# Nanobody contacts with the competence protein TfoX

The target, bacterial competence protein TfoX or a domain of it: MKNLGPKSREWLASVGVHSWDDVARLGVVETYKMVKEAYPEKVTLNMLYGLQAGLLEIPWNELPQDIKDELKRQVEEM

The starting nanobody (VHH): QVKLQESGGGLVQPGGSLRLSCASSVPLIRLASVGWYRQAPGKQRELVAGILLGVTTTYADSVKGRFTISRDDAKNTVFLQMNSLTTEDTAVYYCNATRLRGGESYDYWGQGTQVTVSS

The two are predicted to dock like this:
């Protein structure tokens, strides 16, 4: 899973997420919530942004602020 | 480059229904947004319905409750179900997608499909 560090990939694998296809099937927000529940003190909003950036095929540091704000809204609404 | 191809337009009586389709040359998950715009003669192009990040839908006030946007990721296709059509819905309908690349935002447009609501 390009665009994610080795710790992030390890945490995702522990909840059954092994590929970008898995993220696409579950959805970014649902995937984030699953891994946040499993690792609440380790997982941050950077995981949320990294998941979305990975699906969009951009570096996570190039994710625009309005997209980040929308993702936070989706997490709060879902 | 993203190519978008609309279909499903045509002539329909008031109160009727149409379903528009938009085929994308790339998977929809790689697009920040997808949606439908329309332009009637002498008017500006307006947003009809959109999906942001695959989740958040928006609708123009004039179509809420009558139109439904949806997508089928397996078919790379976006839909617009249009019910209870009126003559004010007559327009060319355009599919739109936004892709982010290299720190830039890129909009892609289909060539449009005509919807005509006439008694």
């Amino acid at each position: 899973m390009k665009n994610l560090g080795p710790k992030s990939r390890e945490w995702l694998a522990s909840v059954g997420v092994h590929s970008w296809d898995d993220v696409a099937r579950l959805g970014v927000v649902e995937t984030y919530k699953m891994v946040k529940e499993a690792y609440p003190e380790k997982v941050t909003l950077n995981m949320l942004y990294g998941l979305q950036a990975g699906l969009l095929e951009i570096p996570w540091n190039e994710l625009p602020q309005d997209i980040k704000d929308e993702l936070k809204r989706q997490v709060e609404e879902m | 480059q993203v190519k978008l191809q609309e279909s499903g337009g045509g002539l329909v009586q008031p109160g009727g229904s149409l379903r528009l389709s938009c085929a994308s040359s790339v998977p929809l998950i790689r697009l920040a947004s997808v949606g439908w715009y329309r332009q009637a003669p002498g008017k500006q192009r307006e947003l009809v319905a959109g999906i942001l990040l695959g989740v958040t839908t928006t609708y123009a006030d004039s179509v809420k409750g009558r139109f439904t946007i949806s997508r089928d990721d397996a078919k790379n296709t976006v839909f617009l179900q249009m019910n209870s059509l009126t003559t004010e819905d007559t327009a060319v309908y355009y599919c739109n997608a936004t892709r982010l690349r290299g720190g830039e935002s890129y909009d892609y447009w289909g060539q449009g499909t005509q919807v005509t609501v006439s008694s």

The site on the target is mostly helical, comprising Ala24, Gln52, Leu55, Leu56, Glu62, Asp66, Ile67, Glu70, Leu71, Arg73 and Gln74, with loop residues Glu57, Ile58, Pro64 and Met78. All three of the nanobody's binding loops, CDR1, CDR2 and CDR3, reach it. Numbering is sequential along each chain and follows no antibody scheme.

All structures and binding effects here come from computation, not laboratory measurement. Each design is made from the running best and compared with it.

## CDR3 and CDR1

Problem: Should G102F be considered a gain-of-binding mutation?

Solution: No, predicted binding is about the same. In CDR3, Gly102 only grazes target Glu62, and phenylalanine does likewise, so its ring finds little to rest on. Binder Ile29 picks up target Leu55, but the starting design remains the running best.

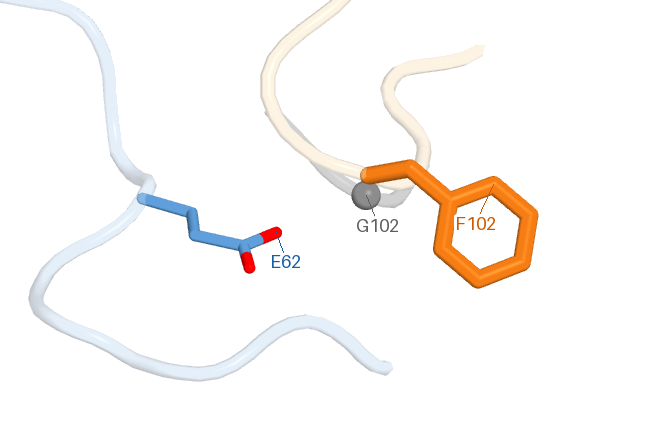
G102F beside target Glu62, with the old side chain gray, the new one orange and target residues blue. Only one of the repeated predictions is pictured each time, with dashes for its possible hydrogen bonds; the description keeps to bonds found in a majority of the models.

Problem: Does I29V improve predicted binding, or is it a liability?

Solution: It improves it and becomes the running best. This CDR1 position sits against target Ala24 as either isoleucine or the smaller valine, so the contacts leave the gain unexplained.

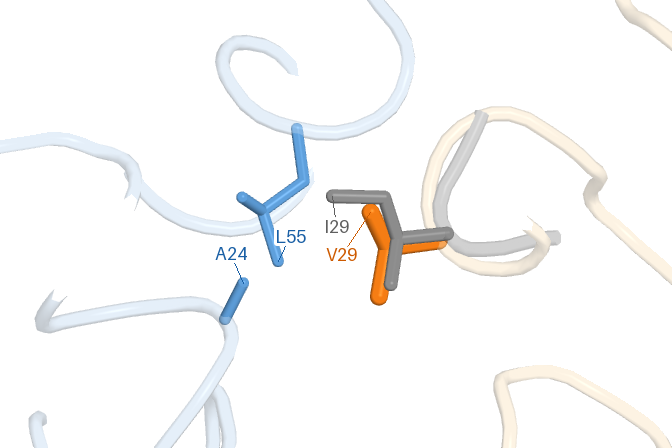
I29V with target Ala24 and Leu55.

Problem: Could G102R weaken the interaction?

Solution: Unlikely; it is expected to stay similar. In the running best, the backbone of Gly102 hydrogen-bonds to target Glu62. Arginine loses that bond and forms no salt bridge despite its opposite charge, while binder Val29 gains target Leu55. The mutation is not kept.

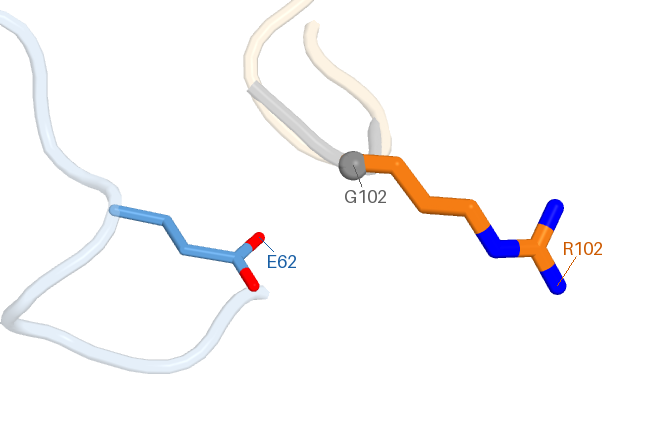
G102R beside target Glu62.

Problem: Can L100V + G103S be regarded as beneficial for engaging the target?

Solution: No, the pair is predicted to be detrimental and is dropped. CDR3's Leu100 lies against target Ile58 and Pro64, whereas the shorter valine reaches only Pro64. Position 103 loses its faint touch on target Glu62, and binder Gly102 loses its hydrogen bond. Reduced hydrophobic cover is a plausible cause, though neither mutation is isolated.

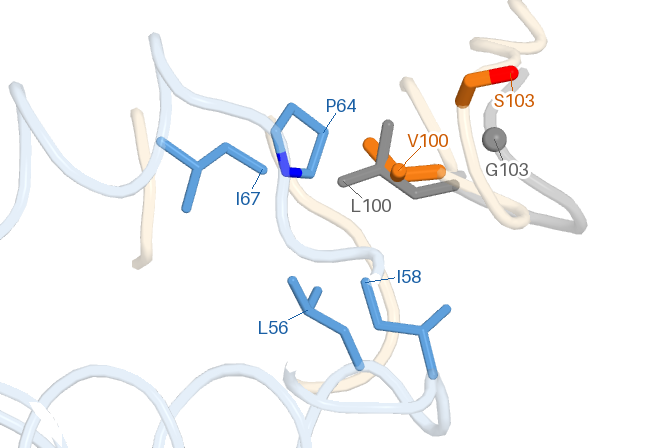
L100V + G103S with target Leu56, Ile58, Pro64 and Ile67.

## CDR2 and its neighbouring loops

Problem: How is the favourability of binding affected by L52S + G103S?

Solution: It falls sharply in the prediction, and the design is discarded. CDR2's Leu52 rests against target Glu70, and small, polar serine may be unable to replace that surface. However, the model cannot place this nanobody reliably, and G103S could also contribute.

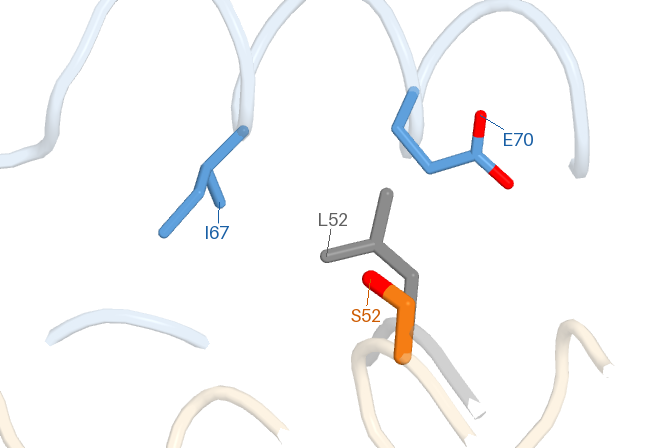
L52S with target Ile67 and Glu70.

Problem: Should G102S count as a gain-of-binding mutation?

Solution: No, it is computed to be neutral and is not kept. Serine gives up the backbone hydrogen bond to target Glu62 and merely brushes that residue. As with arginine, losing the bond appears to cost little.

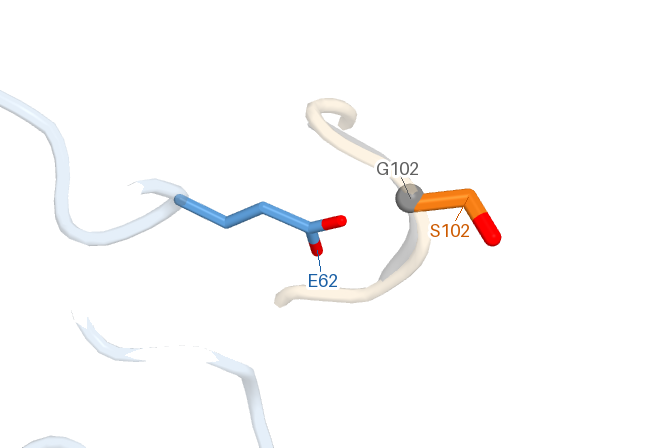
G102S beside target Glu62.

Problem: Does V55A + L100M improve binding, or is it a liability?

Solution: It is a severe predicted liability and is dropped. Alanine shortens CDR2's Val55, which lies against target Gln74, while flexible methionine replaces the leucine on target Ile58 and Pro64. No trustworthy binding arrangement emerges, so the contacts cannot apportion the loss.

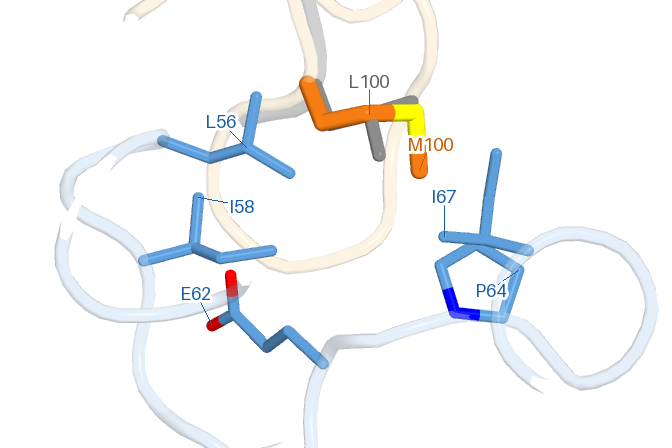
L100M, laid onto the earlier design's pose, with target Leu56, Ile58, Glu62, Pro64 and Ile67.

Problem: Could A32Y + T56V weaken the interaction?

Solution: Yes, it is expected to weaken it greatly, and the running best stands. CDR2's Thr56 hydrogen-bonds to target Glu70, Arg73 and Gln74, and valine has a similar shape but no hydroxyl. In CDR1, bulky tyrosine replaces an alanine that just reaches target Leu56. Lost bonds or crowding could be responsible, but the complex is too uncertain to tell.

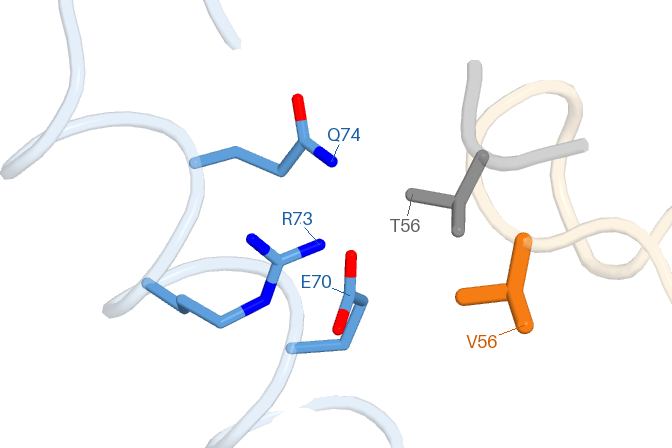
T56V with target Glu70, Arg73 and Gln74.

Problem: Can L53T + G102H be regarded as beneficial?

Solution: No, it is modelled as highly detrimental and is set aside. CDR2's Leu53 nestles among target Gln52, Ile67, Glu70 and Leu71, and threonine keeps only the first two. His102 loses the backbone bond to target Glu62. Since other designs tolerate losing that bond, the shorter, more polar residue at 53 is the likelier cause.

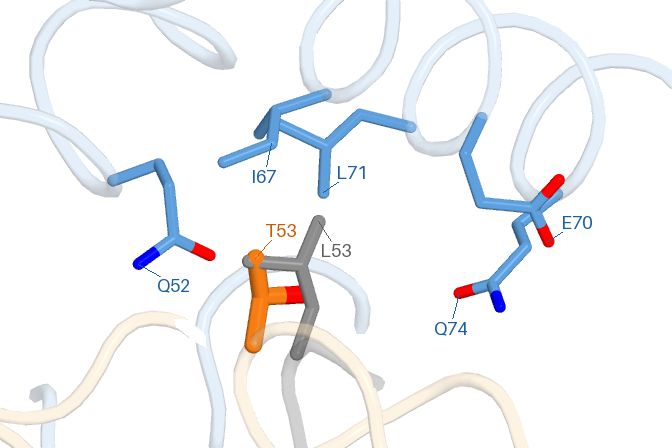
L53T with target Gln52, Ile67, Glu70, Leu71 and Gln74.

Problem: How is the favourability of binding affected by V55A + G102A?

Solution: Its predicted favourability drops steeply, and neither mutation is kept. Binder Ala102 preserves the backbone bond to target Glu62, but Ala55 scarcely reaches target Gln74. Both designs containing V55A fare very poorly, suggesting that valine's bulk matters, although V55A is never tested alone.

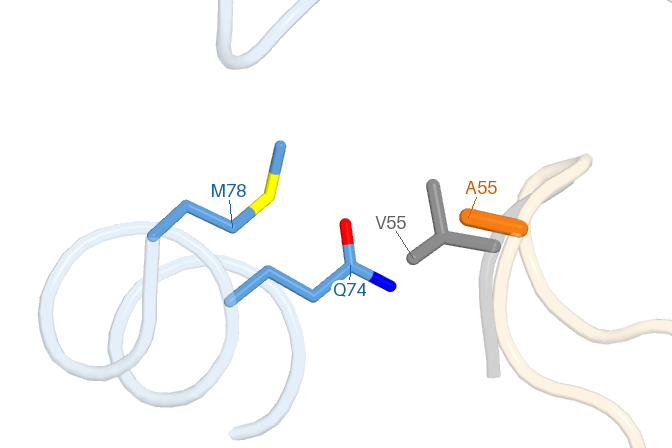
V55A with target Gln74 and Met78.

## The target surface around Leu56 and Ile67

Problem: Should L100S be considered a gain-of-binding mutation?

Solution: No, it loses a great deal of predicted binding and is rejected. Leucine's close fit against target Ile58 and Pro64 gives way to glancing contacts with Leu56, Ile58 and Ile67. This single mutation suggests that the greasy patch needs a sizeable nonpolar partner.

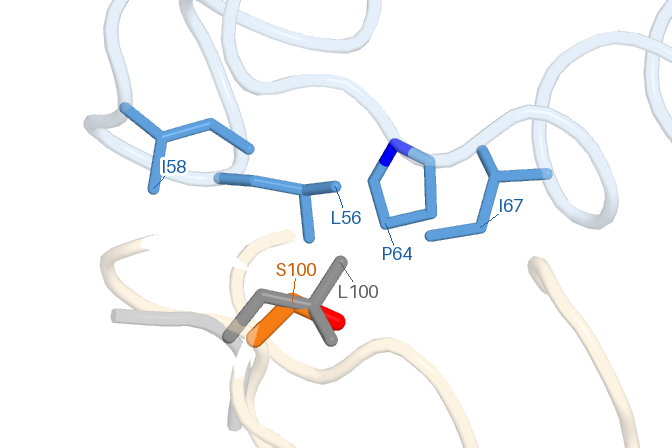
L100S with target Leu56, Ile58, Pro64 and Ile67.

Problem: Does L53V improve binding, or is it a liability?

Solution: It is a predicted liability and is not kept. Like threonine, valine holds target Gln52 and Ile67 but misses Glu70 and Leu71, and binder Gly102 loses its backbone bond. Being hydrophobic is apparently not enough here; leucine's reach seems to matter too.

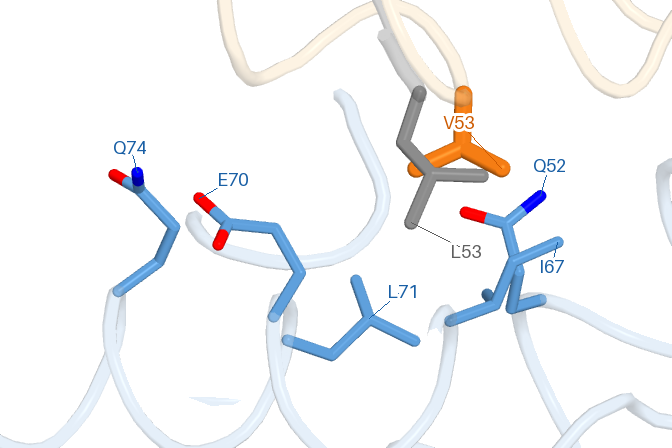
L53V with target Gln52, Ile67, Glu70, Leu71 and Gln74.

Problem: Could A32V + E104K weaken the interaction?

Solution: Unlikely; it is predicted to strengthen it and becomes the running best. Val32 settles against target Leu56, which alanine hardly reached. CDR3 position 104 makes no lasting contact as either residue. Better hydrophobic contact may explain the gain, but the charge reversal could also help near this acidic site.

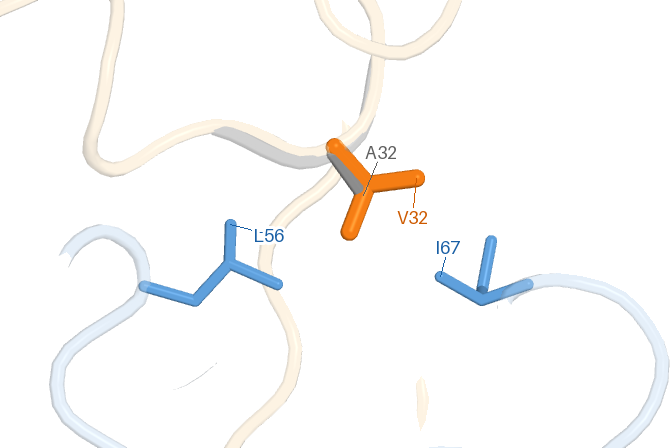
A32V with target Leu56 and Ile67.

## The polar residues from Asn61 to Gln74

Problem: Can G103R be regarded as beneficial?

Solution: No, it is computed to be inconsequential and is not carried forward. In the running best, the backbone of Gly103 hydrogen-bonds to target Glu62. Arginine instead leans on Glu62 and bonds to the backbone of target Asn61, apparently an even trade.

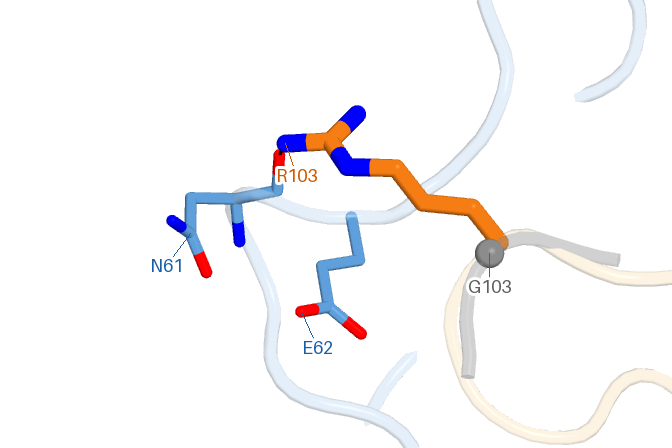
G103R with target Asn61 and Glu62.

Problem: How is the favourability of binding affected by L52F + T56I?

Solution: It goes down sharply in the model, and the pair is dropped. Phe52 gives up leucine's contact with target Glu70 and backbone bond to Gln74, only skimming Ile67. Ile56 rests on Glu70 but loses threonine's hydrogen bonds. Binder Val32 gains target Ile67, yet binder Leu53 loses Gln52 and Leu71, and binder Val55 loses Gln74. Together, the mutations seem to unseat CDR2.

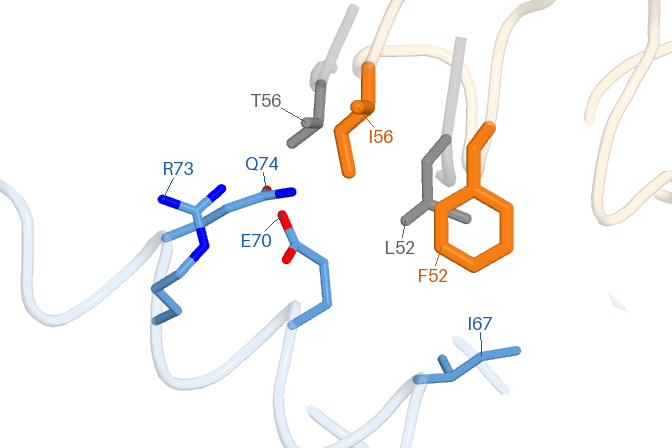
L52F + T56I with target Ile67, Glu70, Arg73 and Gln74.

Problem: Should L100F + S105Y be considered a gain-of-binding design?

Solution: Yes, it gains predicted binding and becomes the running best. Phe100 keeps target Ile58 and Pro64 covered. Where Ser105 had no stable contact, tyrosine both lies against target Asp66 and hydrogen-bonds to it. Binder Val32 adds target Ile67, while Gly103 loses its bond to target Glu62. Tyrosine's reach is a plausible contributor, but the mutations cannot be credited separately.

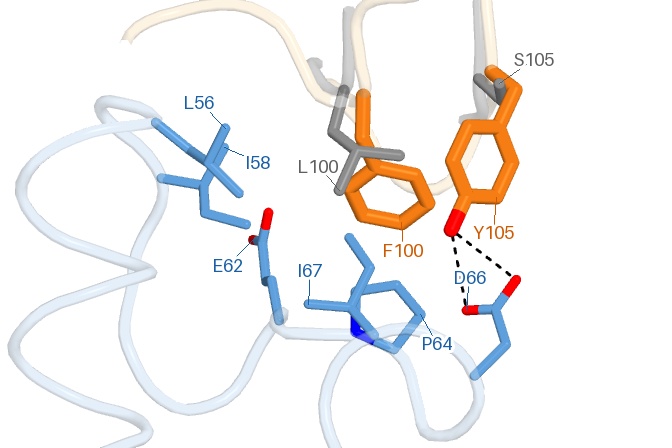
L100F + S105Y with target Leu56, Ile58, Glu62, Pro64, Asp66 and Ile67.

## What TfoX wants from a binder

The best design overall carries I29V + A32V + L100F + E104K + S105Y. It has a confidently modelled interface and is predicted to bind far better than the start.

Its sequence: QVKLQESGGGLVQPGGSLRLSCASSVPLVRLVSVGWYRQAPGKQRELVAGILLGVTTTYADSVKGRFTISRDDAKNTVFLQMNSLTTEDTAVYYCNATRFRGGKYYDYWGQGTQVTVSS

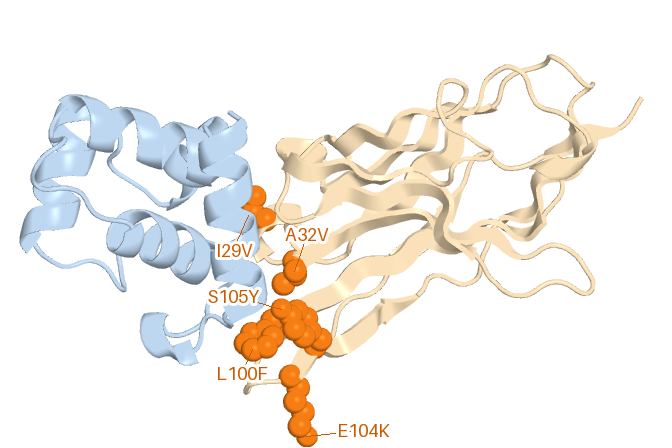
The final complex, with the target pale blue, the binder pale orange and side chains that differ from the start as orange spheres.

The predictions favour leaving the binder's CDR2 intact: Leu52 against target Glu70, Leu53 reaching Ile67 and Leu71, Val55 against Gln74 and Met78, and the hydroxyl-bearing Thr56 bonding to Glu70, Arg73 and Gln74.

In CDR1, they favour compact valines at 29, facing target Ala24 and Leu55, and at 32, facing Leu56 and Ile67. Binder Arg30 retains its salt bridge to target Glu57 but is never varied. In CDR3, they favour leucine or phenylalanine at 100 over target Ile58 and Pro64, with tyrosine at 105 reaching Asp66. Single mutations at binder positions 102 and 103 make little difference, and the role of Lys104 is unresolved.

The clearest thing to avoid is shrinking binder residue 53 or 100. Paired mutations also caution against replacing Leu52, trimming Val55, removing the hydroxyl of Thr56 or placing a bulky ring at 32.